Target, acylphosphatase from the Parcubacteria group: MPRAHSKVALRVVRNDESRVRFPVSPQKMPKHLNILISGAVQGVFFRAHAKKKADELGITGFVMNQRDRRVYIEAEGPAGALQQLVDWCKEGPDSAEVSSVEIKEGKVVNFSDFQIKY

Starting nanobody, numbered sequentially along its chain: EVQLVESGGGLVQPGGSLRLSCAASGRTSSISAMGWFRQAPGKGRELVASIYTSIGLTYYPDSVEGRFTISRDNAKRMVYLQMNSLRAEDTAVYYCAAGKEYRINGEFDYWGQGTQVTVSS

The two are predicted to dock like this:
């Protein structure tokens, strides 16, 4: 039985300012980020670690090395998961030296998994 | 053209709290990021918080993480910095900044004139 991406509940956006720091939000609409990572980031297993992190977070998309020695990620998922991925990208794997992370929101294209592209 | 005006600075005892506010005006439609920087006497300017406006991604350096919180109200074109557990080394002029692009460690395009925060007993 296939699982469709279905609406679990329709709920009021905006919002409860009670003890919970976040309002009860609608079923998360995925966001799309284009992430460009600069530094000593190629040849340090960045892509493999990024895939592992994205899979743990339920994020879809891809990661690839760029000709100018940067690492490029397109990532789709809930905003909270994307925050965790971005936080990880700031540091990268132990052998990486990340100097900057540039982020731009893009249109959702609905990737089915997270892949390493060559 | 964007104008940024800070408020909320002042004198506070160690361990205390302050909340800074930044009002943005002008042609703000191109702004994708906002942040707070500080500059202590004789030191360089350093980022203390930033936020990507459309989806609320945040960044904090280790020196303030857990103590400072950036937040925003898009409808009012405001950004805030809640500063808790203040220490003497937090004494600085605090600047609001805005950028057309979001780079976690990058430059911002527009700057406020600053508000003084002094932490002393």
């Amino acid at each position: 039985m296939p699982r469709a991406h279905s609406k679990v509940a329709l709920r009021v956006v905006r919002n409860d300012e009670s003890r919970v720091r976040f309002p009860v939000s609608p079923q998360k609409m995925p966001k799309h980020l284009n992430i460009l990572i600069s530094g000593a980031v190629q040849g340090v297993f960045f892509r493999a670690h990024a895939k592992k992190k994205a899979d743990e977070l339920g994020i879809t998309g891809f990661v690839m090395n760029q000709r100018d020695r940067r690492v490029y990620i397109e990532a789709e998922g809930p905003a909270g998961a994307l925050q965790q991925l971005v936080d990880w990208c700031k540091e990268g794997p132990d052998s990486a030296e990340v100097s900057s992370v540039e982020i731009k929101e893009g249109k959702v294209v609905n990737f089915s998994d997270f892949q390493i592209k060559y | 053209e964007v104008q940024l005006v800070e408020s909320g600075g002042g004198l506070v005892q160690p361990g205390g709290s302050l909340r800074l506010s930044c009002a943005a005006s002008g042609r703000t439609s191109s702004i994708s990021a906002m942040g707070w920087f500080r500059q202590a006497p004789g030191k360089g300017r350093e980022l203390v918080a930033s936020i990507y406006t459309s989806i609320g991604l945040t960044y904090y350096p280790d020196s303030v993480e857990g103590r400072f919180t950036i937040s925003r109200d898009n409808a009012k074109r405001m950004v805030y910095l809640q500063m808790n557990s203040l220490r003497a080394e937090d004494t600085a002029v605090y600047y609001c900044a805005a950028g057309k692009e979001y780079r976690i460690n990058g430059e911002f395009d527009y700057w406020g004139q600053g508000t003084q925060v002094t932490v002393s007993s």

All structures and binding outcomes here are computed predictions, not measurements.

## Step 1: Position 105

Problem: What does p.Asn105Thr, in the binder's CDR3 loop, do to predicted binding?

Solution: Predicted binding is weaker, so Asn105 stays. It only grazes target Ser99, and the variant cannot be placed reliably on the target, so the contacts do not explain the loss.

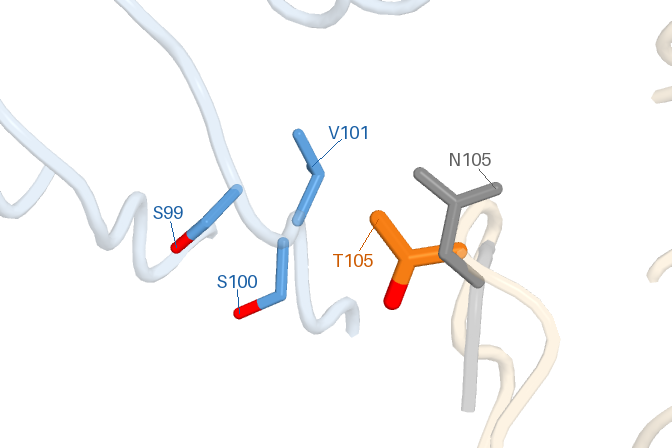
The p.Asn105Thr mutation, with the old side chain gray, the new one orange, and target Ser99, Ser100 and Val101 blue. Only one of the repeated predictions is pictured each time, with dashes for its possible hydrogen bonds; the text goes by what most predictions agree on, which may be fewer bonds.

## Step 2: Positions 59 and 101

Problem: How does the binder fare with p.Tyr59Asp in CDR2 and p.Glu101Asp in CDR3?

Solution: It is predicted to bind far more weakly, and both mutations are dropped. Binder Tyr59 rests against target Lys90, while binder Glu101 lies near the like-charged target Glu102. The aspartates remove a ring and may leave the repulsion unrelieved, but their effects cannot be separated.

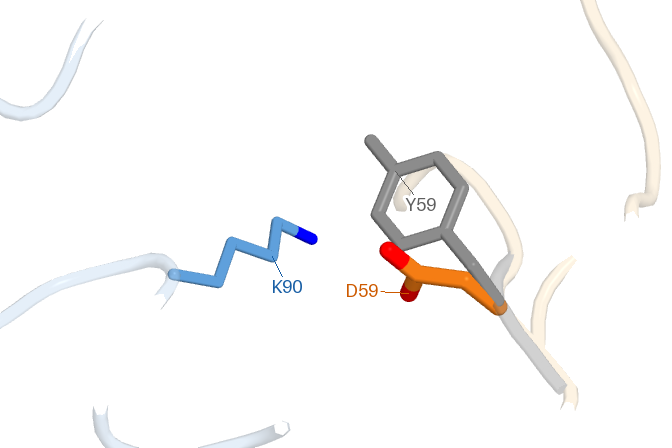
The p.Tyr59Asp mutation beside target Lys90.

## Step 3: Positions 55 and 56

Problem: What follows from pairing p.Ile55Leu with p.Gly56Glu in CDR2?

Solution: Predicted binding is much weaker, so neither is kept. Binder Ile55 lies against target Lys31 and Leu33, and binder Gly56 brushes target Gln83. Altered branching could spoil the fit, or a charged side chain replacing flexible glycine could disturb the loop.

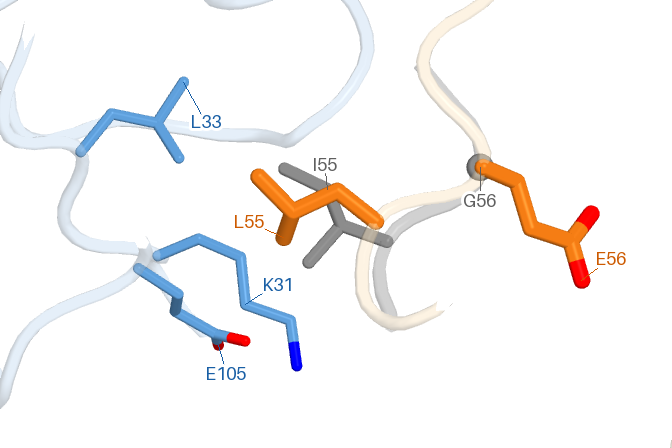
Mutations p.Ile55Leu and p.Gly56Glu with target Lys31, Leu33 and Glu105.

## Step 4: Position 57

Problem: Does p.Leu57Gly in CDR2 help or hurt?

Solution: The variant is predicted to bind far more weakly and is discarded. Binder Leu57 bridges the target's strand residues Leu33 and Ile103 and its helix residue Gln83. Glycine has no side chain and probably leaves that space empty.

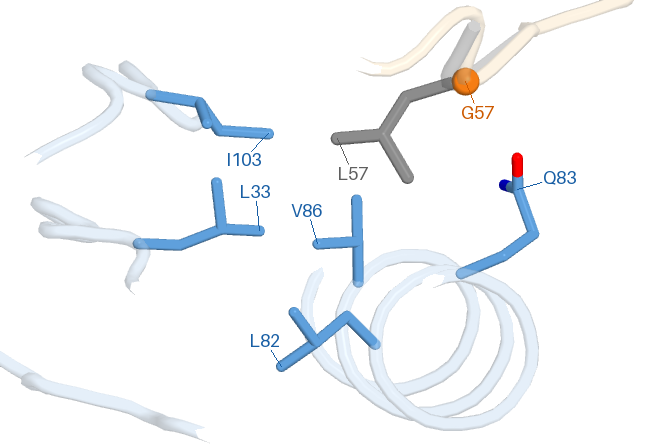
The p.Leu57Gly mutation among target Leu33, Gln83 and Ile103.

## Step 5: Position 102

Problem: What is the effect of p.Tyr102Leu in CDR3?

Solution: Much weaker predicted binding leaves Tyr102 in place. This binder residue both packs against target Ile103 and hydrogen-bonds with it, backbone to backbone. Leucine offers the same backbone groups, which suggests that the aromatic side chain matters.

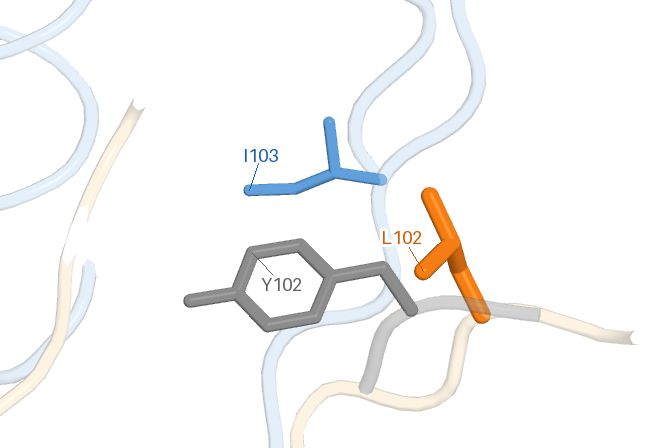
The p.Tyr102Leu mutation next to target Ile103.

## Step 6: Positions 52 and 102

Problem: How do p.Tyr52Gln in CDR2 and p.Tyr102Trp in CDR3 perform together?

Solution: The double mutant is predicted to bind more weakly and is set aside. Binder Tyr52 lies along target Ile103, Lys104 and Glu105, hydrogen-bonding to the backbone of the last. Glutamine may cover this strand poorly, or tryptophan may crowd target Ile103, but no dependable model of the complex settles the matter.

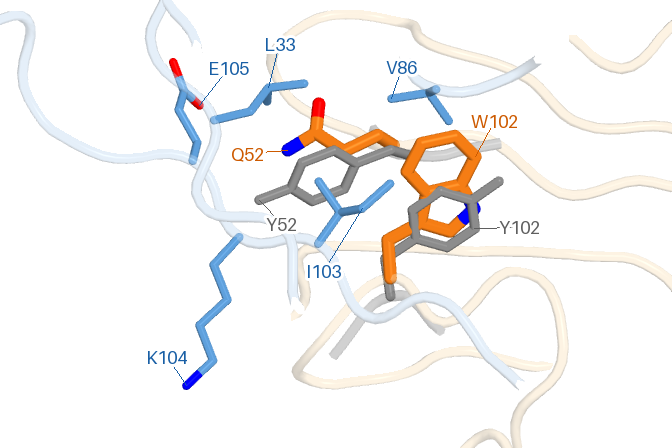
Mutations p.Tyr52Gln and p.Tyr102Trp with target Ile103, Lys104 and Glu105.

## Step 7: Position 103

Problem: What happens with p.Arg103Asn in CDR3?

Solution: Predicted binding becomes far weaker, and arginine is retained. Binder Arg103 leans on target Glu102 and forms a salt bridge with it. Short, neutral asparagine cannot supply that charge pairing, which is the likely cost.

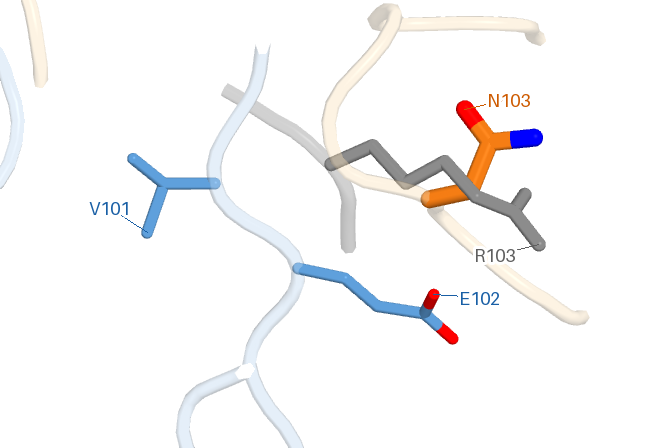
The p.Arg103Asn mutation near target Val101 and Glu102.

## Step 8: Position 59

Problem: How does the binder respond to p.Tyr59Arg in CDR2?

Solution: It is predicted to bind much more weakly, so the starting sequence remains the best design so far. Arginine replaces the ring resting on target Lys90 with a flexible, positive side chain that the lysine may repel.

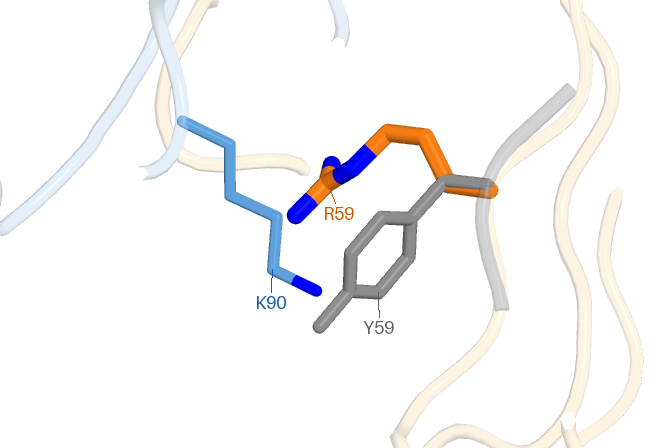
The p.Tyr59Arg mutation beside target Lys90.

## Step 9: Position 54

Problem: What does p.Ser54Gly do in CDR2?

Solution: Predicted binding is weaker, and serine stays. Binder Ser54 hydrogen-bonds to target Glu105. Glycine removes the hydroxyl and may also loosen the loop.

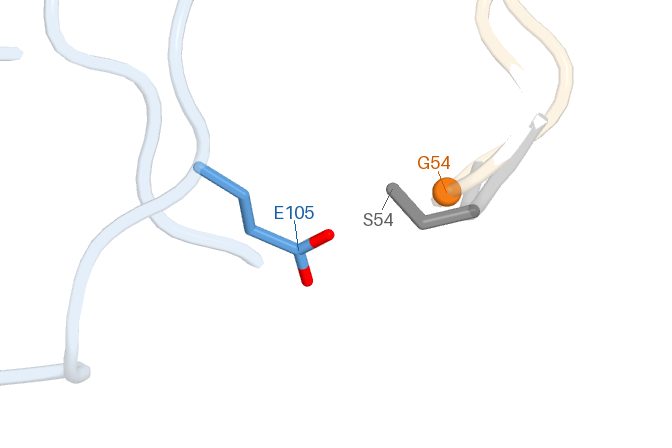
The p.Ser54Gly mutation near target Glu105.

## Step 10: Position 59

Problem: Does p.Tyr59His in CDR2 help or hurt?

Solution: This variant is predicted to bind more tightly and becomes the best design so far. Binder His59 preserves the packing against target Lys90 and adds a hydrogen bond to it. A neutral histidine ring can accept such a bond from lysine, which plausibly explains the gain.

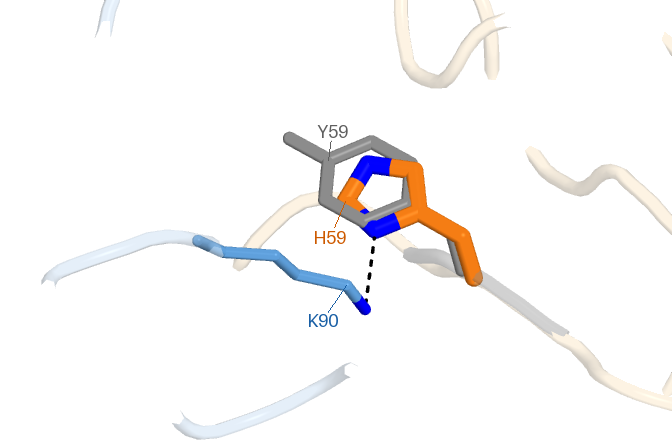
The p.Tyr59His mutation beside target Lys90.

## Step 11: Position 52

Problem: With binder His59 in place, what comes of p.Tyr52Arg in CDR2?

Solution: Predicted binding is far weaker, so the mutation is dropped. Arginine might be expected to pair with target Glu105, yet no reliable bound arrangement emerges. It may be too polar to replace tyrosine against hydrophobic target Ile103, and target Lys104 could repel it.

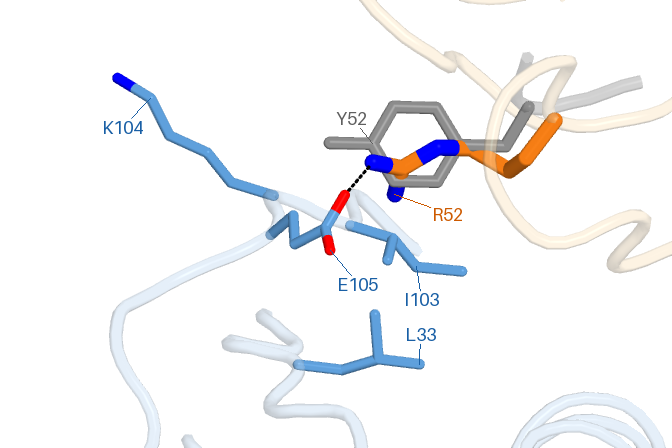
The p.Tyr52Arg mutation with target Leu33, Ile103, Lys104 and Glu105.

## Step 12: Position 59

Problem: How does p.His59Asp in CDR2 compare with the best design so far?

Solution: It is predicted to bind far more weakly, and His59 stays. Aspartate offers target Lys90 an opposite charge but gives up the ring that packs and hydrogen-bonds there. Since arginine also fares poorly, this position seems to prefer a ring to either charge.

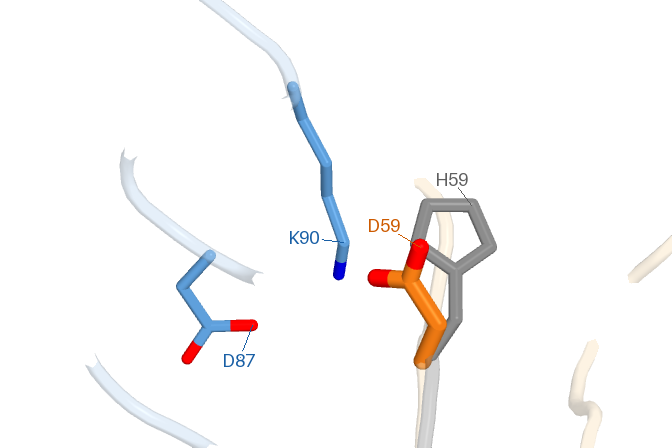
The p.His59Asp mutation near target Asp87 and Lys90.

## Step 13: Position 54

Problem: What is the effect of p.Ser54Ala in CDR2?

Solution: Weaker predicted binding means serine is kept. Its hydrogen bond to target Glu105 gives way to a glancing contact. Taken with the glycine result, this points to the hydroxyl as the useful feature at this stage.

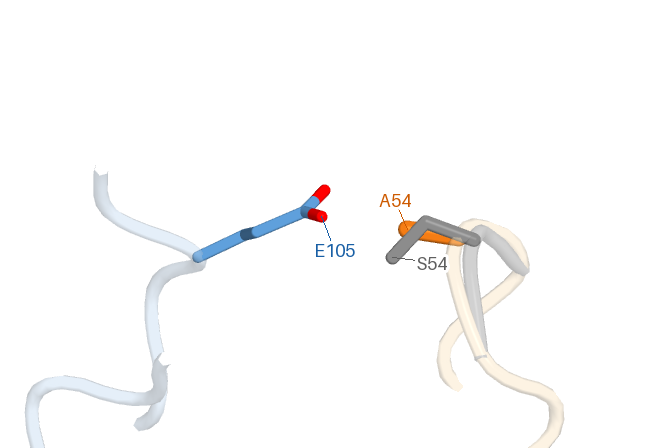
The p.Ser54Ala mutation near target Glu105.

## Step 14: Position 57

Problem: What happens with p.Leu57Tyr in CDR2?

Solution: Predicted binding is stronger, and Tyr57 joins His59 in the best design so far. Leucine at this stage contacts target Gln83 and Ile103. Tyrosine instead lies along the target helix at Gln83, Val86 and Asp87, and hydrogen-bonds to Asp87 and Lys90. A ring tipped with a hydroxyl appears to suit this partly hydrophobic, partly charged surface.

Nearby contacts shift too. Binder Ile55 gains packing with target Leu82 and a backbone hydrogen bond to target Gln83, while binder Thr58 loses its own bond to that glutamine. At target Glu105, binder Tyr52 loses its packing and binder Ser54 trades its hydrogen bond for packing.

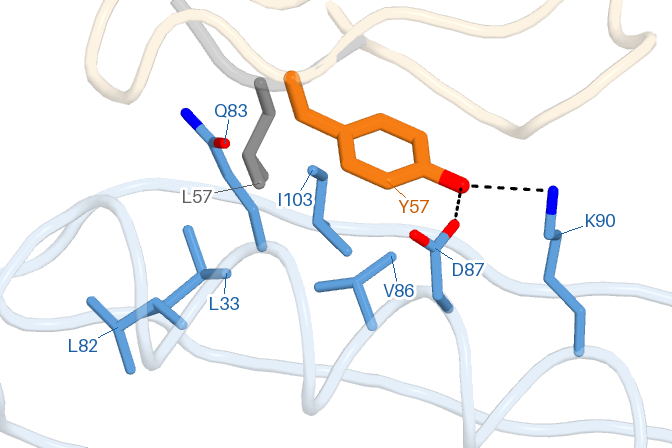
The p.Leu57Tyr mutation among target Gln83, Val86, Asp87, Lys90 and Ile103.

## Step 15: Positions 52 and 101

Problem: What follows from combining p.Tyr52Leu in CDR2 with p.Glu101Trp in CDR3?

Solution: The binder is predicted to bind more tightly, and both mutations carry forward. Binder Trp101 removes the like charge near target Glu102 and spreads over target Leu36, Glu102, Ile103 and Lys104. Binder Leu52 keeps contact with target Ile103 and reaches Leu33, giving up Lys104 and the hydrogen bond to the Glu105 backbone.

Binder Ser32, in CDR1, now bonds to that backbone, while binder His59 loses its hydrogen bond to target Lys90. Broader hydrophobic contact and less repulsion probably outweigh the losses, though neither mutation can be credited alone.

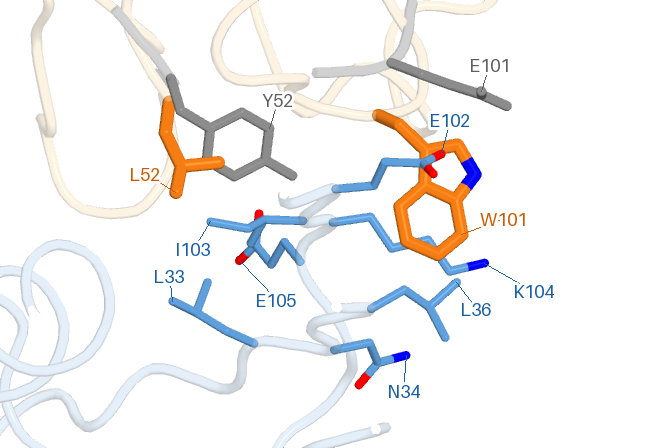
Mutations p.Tyr52Leu and p.Glu101Trp with target Leu33, Leu36 and Glu102 through Glu105.

## Step 16: Position 102

Problem: How does the binder fare with p.Tyr102Val in CDR3?

Solution: Predicted binding is much weaker, so tyrosine remains. Valine holds the backbone hydrogen bond with target Ile103 but no longer packs against it, and binder Leu52 loses its packing with target Leu33. New contacts from binder Trp101 to target Asn34 and from binder Ile104 to target Ile103 apparently do not compensate. As with leucine here, the missing ring is the likely cause.

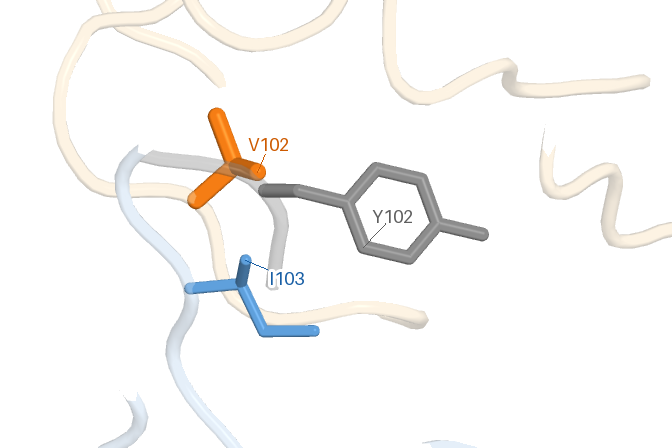
The p.Tyr102Val mutation next to target Ile103.

## The resulting design and what the target wants

The best design overall comes from step 15 and carries p.Tyr52Leu, p.Leu57Tyr, p.Tyr59His and p.Glu101Trp. It is predicted to bind far more tightly than the starting nanobody, and its interface is modelled with confidence.

Final sequence: EVQLVESGGGLVQPGGSLRLSCAASGRTSSISAMGWFRQAPGKGRELVASILTSIGYTHYPDSVEGRFTISRDNAKRMVYLQMNSLRAEDTAVYYCAAGKWYRINGEFDYWGQGTQVTVSS

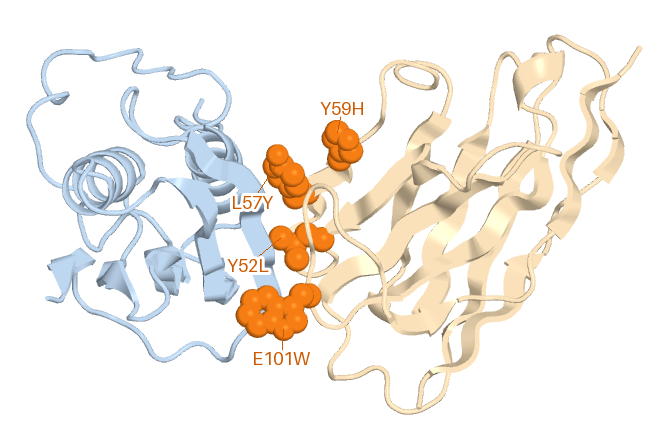
The whole final complex, with the target pale blue, the binder pale orange and the side chains that differ from the start as orange spheres.

The predictions favor a CDR3 that pairs with the target's strand, with backbone hydrogen bonds from binder Tyr102 to target Ile103 and from binder Ile104 to target Val101. They also favor tyrosine's ring at binder position 102 and a long, positive side chain at 103 facing target Glu102. Tryptophan at binder position 101 and leucine at 52 are favored as a pair, covering hydrophobic parts of the strands.

Against the target helix, the predictions favor a ring that can hydrogen-bond at binder position 57, with hydrophobic Ile55 spanning helix and strand. Serine is preferred at binder position 54 and histidine at 59, although both were compared before their hydrogen bonds disappeared.

In the binder, the predictions argue against glycine at 57, glycine or alanine at 54, leucine or valine at 102, asparagine at 103, threonine at 105, and Leu55 combined with Glu56. They also disfavor arginine at 52 and either charge at 59, even where an opposite charge on the target lies close by.